Q: What surface does the binder cover on this target, a bacterial NAD(P)-dependent dehydrogenase?

A: It covers a patch where glycine-rich loops and strand edges meet one helix. The loops offer exposed backbone and two phenylalanine rings, and the helix adds a tryptophan, a tyrosine and charged side chains. Every structure and every verdict on binding discussed here is computed; none has been measured.

Q: These are the two chains, each numbered from its first residue.
Target sequence: MQSAQASTLEAINHTHWAINRFSVDGQSGIDIIGAYQGGGGGCCYIAPLRWLPGMTVRVDWETGVAGSKGFPGFADRAKYDAWLGRMETQKRQHSKVVPVPDYTGQKVCGLTVHFLPCDNVQVTTSCYAFGSPEYPIKTPLHLPEPQSCPK
Starting binder, 68 residues: MKKLTKKMIKRFKKVLKSFGVSEDDVEFYVEALKVFPSDPDIFVDAVVEALGGDPELKRKLREVFEEN

Modelled complex:
């Protein structure tokens, strides 16, 4: 009988977008992750005790404009509504199925979702800190974003 | 960014009501708070300015978001 490991969900955002919300196989993370920020908390990623080739997770997330650029305050409700509407039109929904890297013989220390430029996503179960030599995702936090994204 | 809690929302409403803000305006500011994408201090400053700039209101609203 195979049992599962329950552990935390975390995320690191390598983009200029805010991550307004995300989930992994339907389990939600934190509410908002700002541009180039990390976030923690959220239960749970449930890892099978044995990794098998072809293991994946589905990551669903919403991006939006980070920060409050152009926020007009509340004194003129029409200006606020217009600003909010412009922010809402920039929100985009995303879904990707991504592989879970081989964790055979390794401790699973949660699942960290890396939101990358061009709506790409990678995940890791690594127990190393982001930025350490042993951390499997080598993308720097601030990666220059391409002018156009591959189709 | 710090997660907005039900306790924070309740405290926020209580402060606004104590300064005479109408139920309709309280609900407007609550909905705006839930979707505000930035630092609560910016939000609070904008609310206080729209309500006449009362420095006591500003102090009380800032306290709502400084304690977890």
């Amino acid at each position: 009988m195979q049992s599962a490991q329950a552990s935390t969900l975390e995320a690191i955002n390598h983009t200029h977008w805010a991550i307004n919300r995300f989930s992994v196989d339907g389990q939600s993370g934190i509410d908002i992750i700002g541009a180039y920020q990390g976030g923690g908390g959220g239960c749970c990623y449930i890892a099978p005790l044995r990794w098998l080739p072809g293991m994946t997770v589905r990551v669903d997330w919403e991006t939006g404009v980070a920060g409050s650029k152009g926020f007009p305050g509340f004194a003129d409700r029409a200006k606020y509504d217009a600003w909010l509407g412009r922010m809402e039109t920039q929100k985009r929904q995303h879904s990707k199925v991504v592989p879970v890297p081989d964790y055979t013989g390794q401790k699973v220390c949660g699942l960290t979702v890396h939101f990358l430029p061009c709506d790409n996503v990678q995940v890791t179960t690594s127990c190393y800190a982001f930025g350490s030599p042993e951390y499997p995702i080598k993308t720097p936090l601030h990666l220059p974003e391409p002018q156009s994204c591959p189709k | 960014m710090k997660k907005l809690t039900k306790k924070m929302i309740k405290r926020f409403k209580k402060v606004l009501k104590s300064f005479g803000v109408s139920e309709d305006d309280v609900e407007f500011y609550v909905e705006a708070l839930k979707v505000f994408p930035s630092d609560p201090d910016i939000f609070v400053d904008a609310v206080v300015e729209a309500l006449g700039g009362d420095p006591e209101l500003k102090r009380k609203l800032r306290e709502v978001f400084e304690e977890n």
How does the starting binder sit there?

A: Its second and third helices hold Phe28, Tyr29, Ala32, Phe43, Ala46, Val47 and Ala50 against the target's Phe74. The loop between those helices places Phe36 on the target's Phe71, and Pro37 and Ser38 near Gly67. Binder Asp25 forms a salt bridge with target Arg77.

Q: The first candidate joins two swaps, Lys2Gly+Ala50His. Lys2 lies in the N-terminal loop with no steady contact, and Ala50 sits on the third helix against Phe74. What happens?

A: The pair is superior by the score, so it becomes the parent. In the model, Gly2 pairs backbone to backbone with the target's Gly34, and His50 still touches Phe74. The whole pose shifts too: binder Lys3 gains a salt bridge with Asp31 and Leu4 reaches Ile32, while the Asp25 bridge to Arg77 disappears. The swaps come together, so neither can be credited alone.

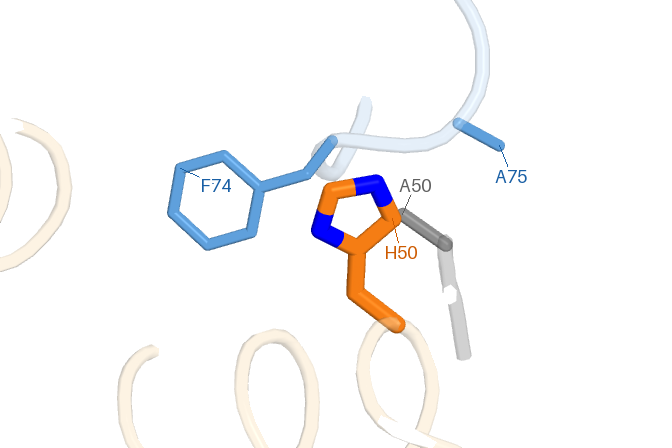
Close-up of Ala50His, with the old side chain in gray, the new one in orange, and the target's Phe74 and Ala75 in blue. Only one of the repeated predictions is pictured each time, with dashes for its possible hydrogen bonds; the text follows the consensus of the predictions, so the two can differ.

Q: In that parent, Lys3 reaches Asp31 on the target. What does Lys3Gly do?

A: It is predicted to be neutral, and the parent stays. The side chain and its salt bridge vanish, yet Gly3 makes a backbone hydrogen bond with the target's Gly38, while Gly2 loses its own with Gly34. One plausible reading is that the new backbone contact offsets the lost charge pairing.

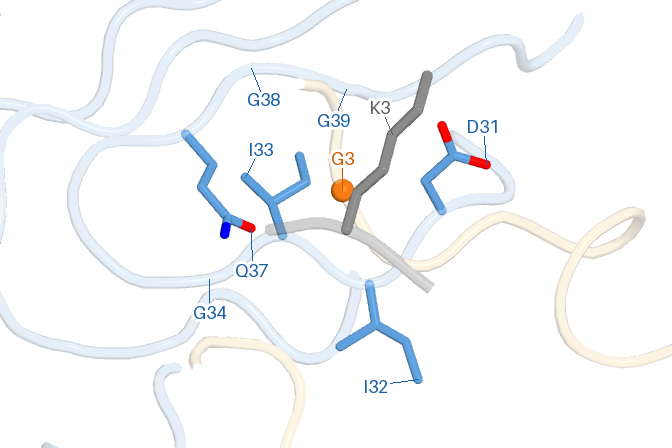
Close-up of Lys3Gly near the target's Asp31, Ile32, Ile33, Gly34, Gln37, Gly38 and Gly39.

Q: Now two hydrophobic residues change at once: Phe28Met+Phe36Ile. Phe28 is on the second helix, against Phe74, Arg77 and Tyr80; Phe36 is in the loop, against Ser68, Phe71 and Trp83. How does the candidate rank?

A: It ranks level with the parent, which is kept. Met28 holds the same three target residues, and Ile36 keeps its neighbors and adds Gly67. Both positions stay hydrophobic, which may be why little changes, but a joint test could also hide two opposing effects.

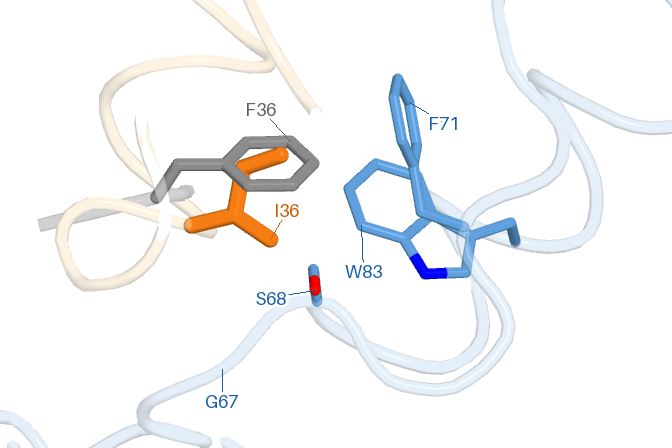
Close-up of Phe36Ile beside the target's Gly67, Ser68, Phe71 and Trp83.

Q: Ile42 starts the third helix and rests on Ser68. What about Ile42Thr?

A: The calculation neither favors nor disfavors it, so the parent is unchanged. Thr42 is smaller and more polar, and it only grazes Ser68 and Phe71. The original contact was modest, so there was probably little to lose.

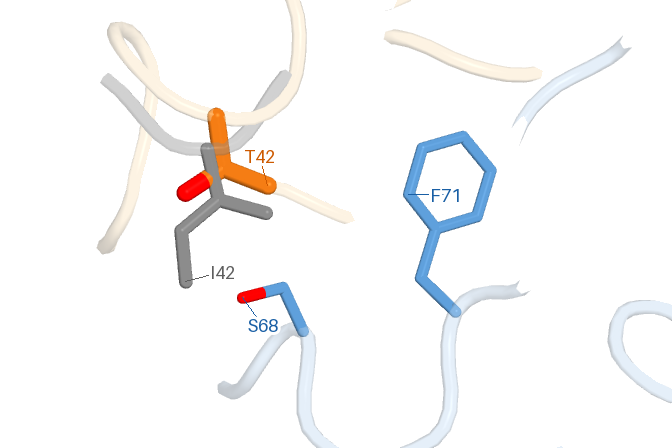
Close-up of Ile42Thr beside the target's Ser68 and Phe71.

Q: Back to the loop, with a single swap this time: Phe36Met, facing Ser68, Phe71 and Trp83. What is the verdict?

A: Predicted affinity is much higher, and this candidate becomes the parent. Met36 stays on Ser68 and Phe71 but gives up Trp83. The neighboring loop settles closer: Pro37 now meets the target's Ala18 and Ala66, and Ser38 pairs with Ala66 through the backbone. The Lys3 salt bridge to Asp31 is lost. Perhaps the slimmer, flexible methionine lets the loop approach in a way the rigid ring did not.

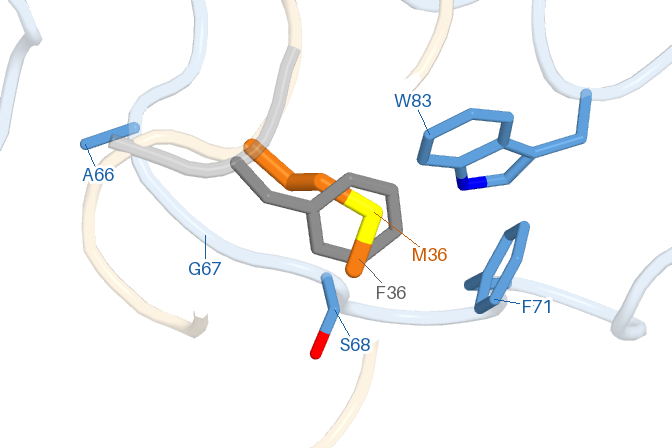
Close-up of Phe36Met beside the target's Ala66, Gly67, Ser68, Phe71 and Trp83.

Q: Tyr29, on the second helix, lies against the target's Phe74. What if it becomes charged, as Tyr29Arg?

A: That is strongly disfavored by the calculation, and the parent stands. The model gives no reliable placement for the variant, so its new contacts can't be read. The likely problem is replacing an aromatic ring with a charged chain where the partner is another aromatic ring.

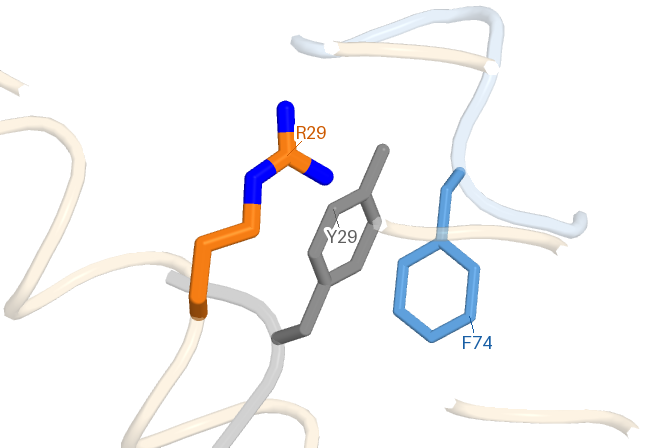
Close-up of Tyr29Arg near the target's Phe74.

Q: Position 36 now holds methionine. Does an aromatic residue with a hydroxyl do better there, as Met36Tyr?

A: It ranks lower, so methionine remains. Tyr36 actually gains contacts: a hydrogen bond to Ser68 and packing on Trp83, besides Ser68 and Phe71. But Pro37 leaves Ala18 and Ala66, and Ser38 loses its side-chain bond to the backbone of Ala35. The bulky ring seems to cost the loop more than its own contacts return.

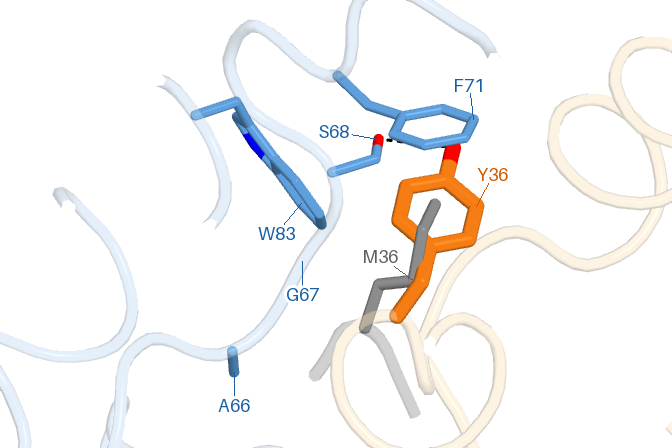
Close-up of Met36Tyr beside the target's Ala66, Gly67, Ser68, Phe71 and Trp83.

Q: The next candidate is Lys3Gln+Ala32Ile. Lys3 now only skims the target's glycine-rich stretch, while Ala32, on the second helix, fits against Phe74 and Tyr80. What is the result?

A: The pair is predicted to be severely deleterious, and the parent is kept. Neither new side chain has a trustworthy position in the model. The larger isoleucine may crowd a spot where alanine fits, but no candidate tests either swap alone, so the blame can't be assigned.

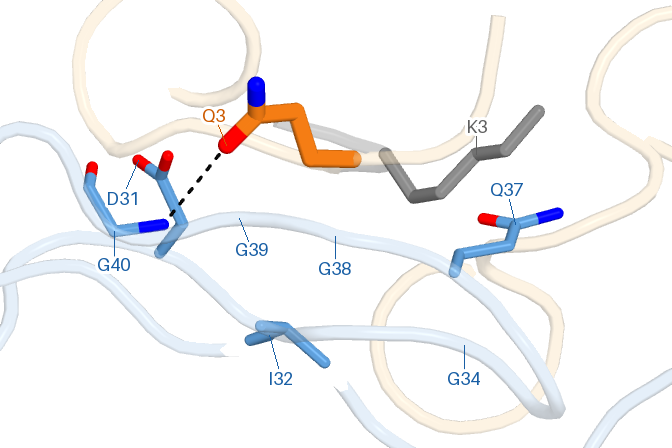
Close-up of Lys3Gln near the target's Asp31, Ile32, Gly34, Gln37, Gly38, Gly39 and Gly40.

Q: Asp39 ends the loop, touching Gly67 and hydrogen bonding to Ser68. How does Asp39Phe fare?

A: It is far inferior by the score, and the parent holds. Phe39 still lies on Gly67 and Ser68, but the hydrogen bonds to Ser68 are gone. So are Pro37's contacts with Ala18 and Ala66 and Ser38's backbone pairing with Ala66. Losing a polar, charged group that bonds to a serine is a reasonable explanation.

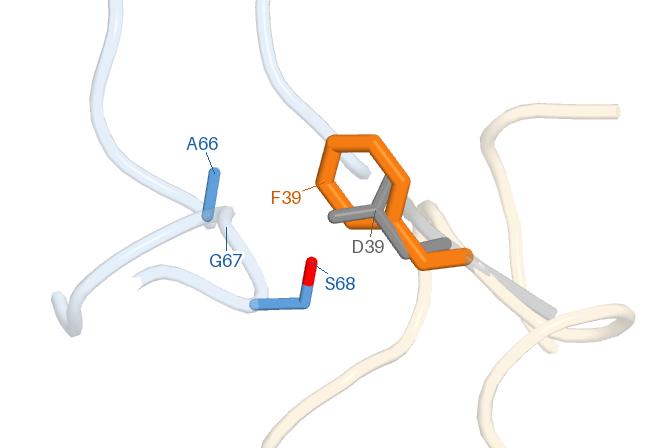
Close-up of Asp39Phe beside the target's Ala66, Gly67 and Ser68.

Q: Consider Lys3Arg+Ala46Glu. Lys3 is in the N-terminal loop, and Ala46 is on the third helix against Phe71 and Phe74. Does the pair move the ranking?

A: No, it scores about the same, and the parent carries on. Arg3 forms a salt bridge with Asp31, as opposite charges can. Glu46 keeps both phenylalanines and adds Gly73. Any separate gain or cost is hidden because the swaps are tested together.

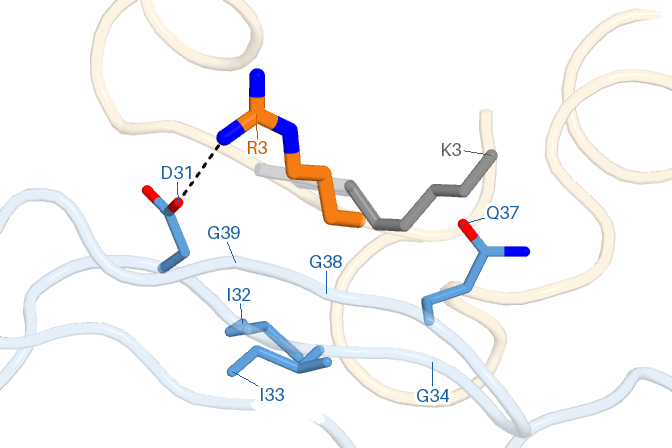
Close-up of Lys3Arg near the target's Asp31, Ile32, Ile33, Gly34, Gln37, Gly38 and Gly39.

Q: Ser38 sits mid-loop, bonded to the backbone of Ala35 and paired with Ala66. What does Ser38Asn bring?

A: It ranks higher, and it becomes the parent. Asn38 keeps both hydrogen bonds and also packs on Gly34 and Ala35, as well as Ala66. Met36 regains Trp83; Pro37 trades Ala18 for Gly34. The longer side chain, still polar, probably fills more of the space while preserving the bonding.

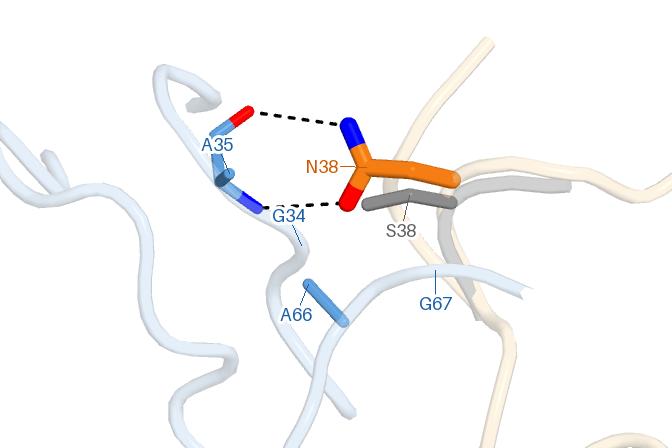
Close-up of Ser38Asn beside the target's Gly34, Ala35, Ala66 and Gly67.

Q: With Asn38 in place, what does Lys3Arg do by itself?

A: It is predicted to be neutral, leaving the parent as it is. Arg3 settles on Asp31, where lysine only brushed past, and binder Lys6 reaches Ile30. The positive charge is retained, so a small effect is unsurprising.

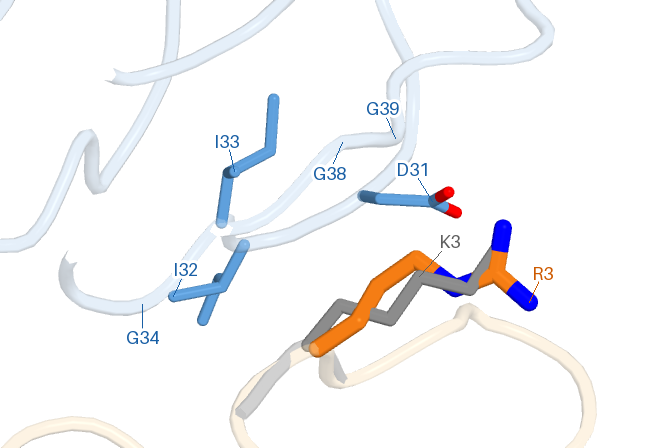
Close-up of Lys3Arg near the target's Asp31, Ile32, Ile33, Gly34, Gly38 and Gly39.

Q: Val47 faces Phe74 from the third helix. Could a slightly larger residue, Val47Ile, serve there?

A: Predicted affinity is far lower, so valine stays. Ile47 still touches Phe74, and the only listed loss is Ile42's contact with Phe71. The added bulk may fit poorly, but the contacts don't account for so large a drop.

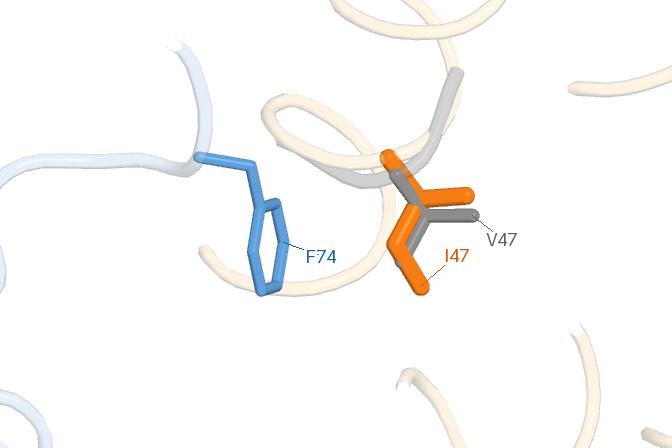
Close-up of Val47Ile beside the target's Phe74.

Q: What about Lys3His+Pro37Val, with Pro37 in the loop against Ile32, Gly34 and Ala66?

A: The score barely distinguishes it from the parent, which remains. His3 packs on Asp31 and Gly39 and bonds to the backbone of Gly38. Val37 keeps all of proline's contacts, and Val35 gains a backbone bond with Gly67. Against that, Asn38 loses its pairing with Ala66, Asp39 leaves Gly67, and Ile42 leaves Phe71. Gains and losses may roughly cancel.

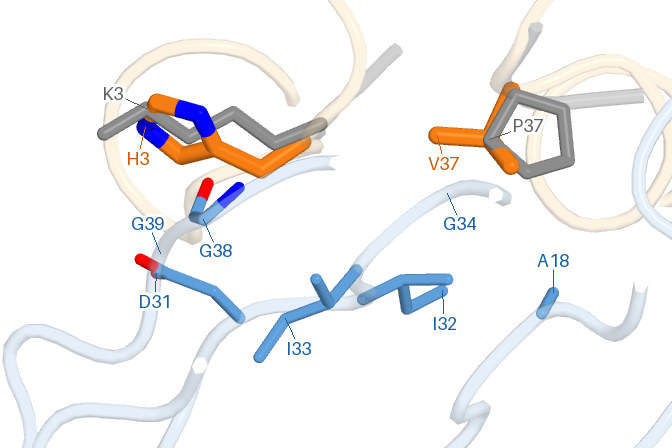
Close-up of Lys3His and Pro37Val near the target's Ala18, Asp31, Ile32, Ile33, Gly34, Gly38 and Gly39.

Q: And Lys3His alone?

A: Again there is no meaningful change, and the parent is retained. His3 only skims the same stretch that lysine did. Met36 drops Trp83, and binder Glu31 comes near target Glu88, a pairing of like charges. Neither shift registers in the ranking.

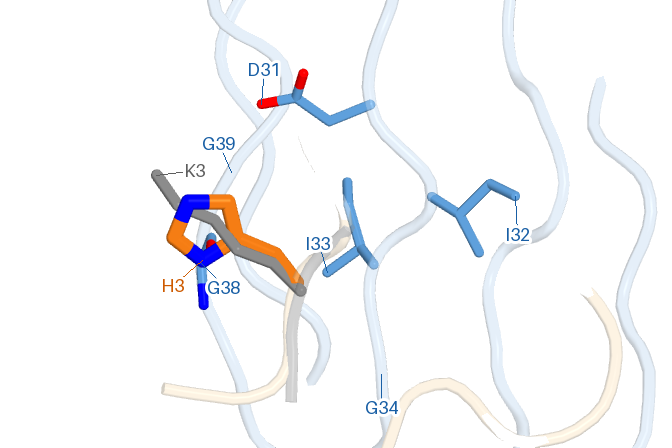
Close-up of Lys3His near the target's Asp31, Ile32, Ile33, Gly34, Gly38 and Gly39.

Q: How about Pro37Val+Val44Ala, where Val44 is on the third helix and has no steady target contact?

A: The pair is neither better nor worse by the score, so the parent stays. Val37 holds Ile32, Gly34 and Ala66, and Ala44 is as uninvolved as valine was. Val35 again bonds to Gly67, while Asp39 and Ile42 lose contacts with Gly67 and Phe71.

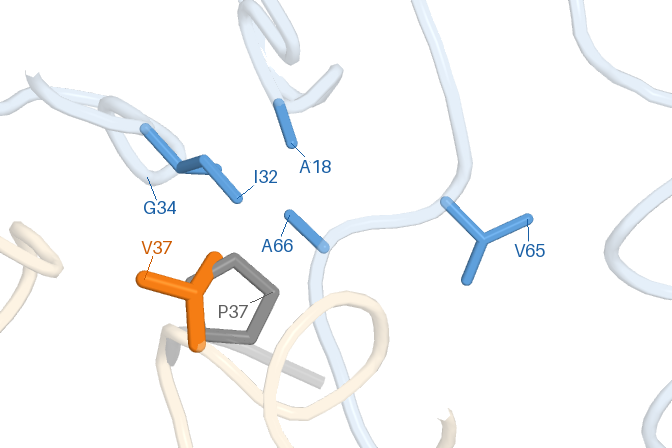
Close-up of Pro37Val beside the target's Ala18, Ile32, Gly34, Val65 and Ala66.

Q: Does Pro37Val alone behave differently?

A: It does not: the calculation rates it on a par with the parent, which is kept. Val37 now packs only on Ile32, with the same gain at Val35 and the same losses at Asp39 and Ile42. Both residues are hydrophobic, which may explain the tolerance.

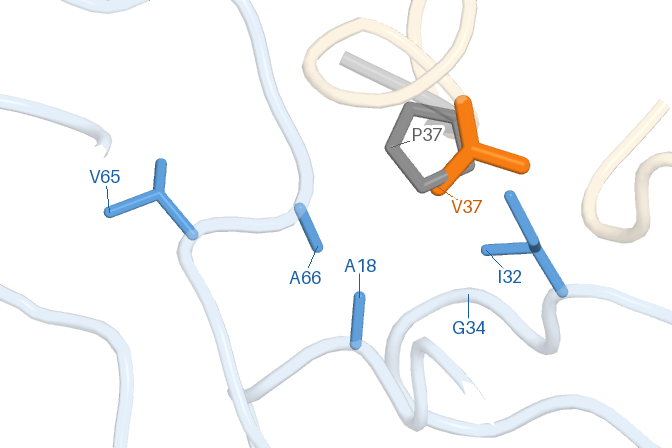
Close-up of Pro37Val beside the target's Ala18, Ile32, Gly34, Val65 and Ala66.

Q: Which design ranks best overall, then?

A: The parent carrying Lys2Gly, Phe36Met, Ser38Asn and Ala50His, which is predicted to be far superior to the starting binder.
Best design: MGKLTKKMIKRFKKVLKSFGVSEDDVEFYVEALKVMPNDPDIFVDAVVEHLGGDPELKRKLREVFEEN

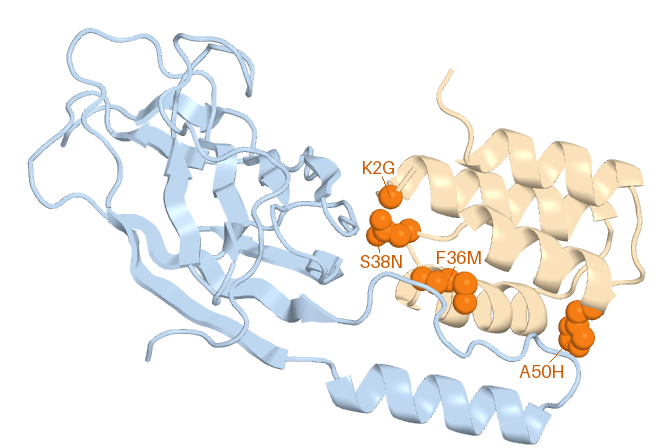
The whole complex, with the target in pale blue, the binder in pale orange, and the side chains that differ from the start as orange spheres.

Q: What does this target want from a binder?

A: The predictions favor a snug, mostly hydrophobic helical face against Phe74, joined to a loop that bonds well.

On the helices, Tyr29 is best left aromatic rather than made arginine, and Val47 is best not enlarged to isoleucine. Ala32 probably should stay small, though its only test was shared with Lys3Gln. Phe28 and Ala46 appear more tolerant, again only from joint tests, and Ile42 accepted threonine in an earlier parent.

In the loop, position 36 favors flexible methionine over phenylalanine or tyrosine. Position 38 favors asparagine, polar and a little longer than serine. Asp39 should keep its hydrogen bonds to Ser68 rather than become phenylalanine. Position 37 takes proline or valine equally.

At the N-terminus, Gly2 offers backbone pairing with Gly34, but its benefit can't be separated from that of His50. Position 3 is forgiving: glycine, arginine and histidine each score like lysine, so a salt bridge to Asp31 seems optional.

The broader caution is to avoid bulk or charge where a small or aromatic residue already fits, and to judge a loop swap by what its neighbors lose as well as by the contacts it gains.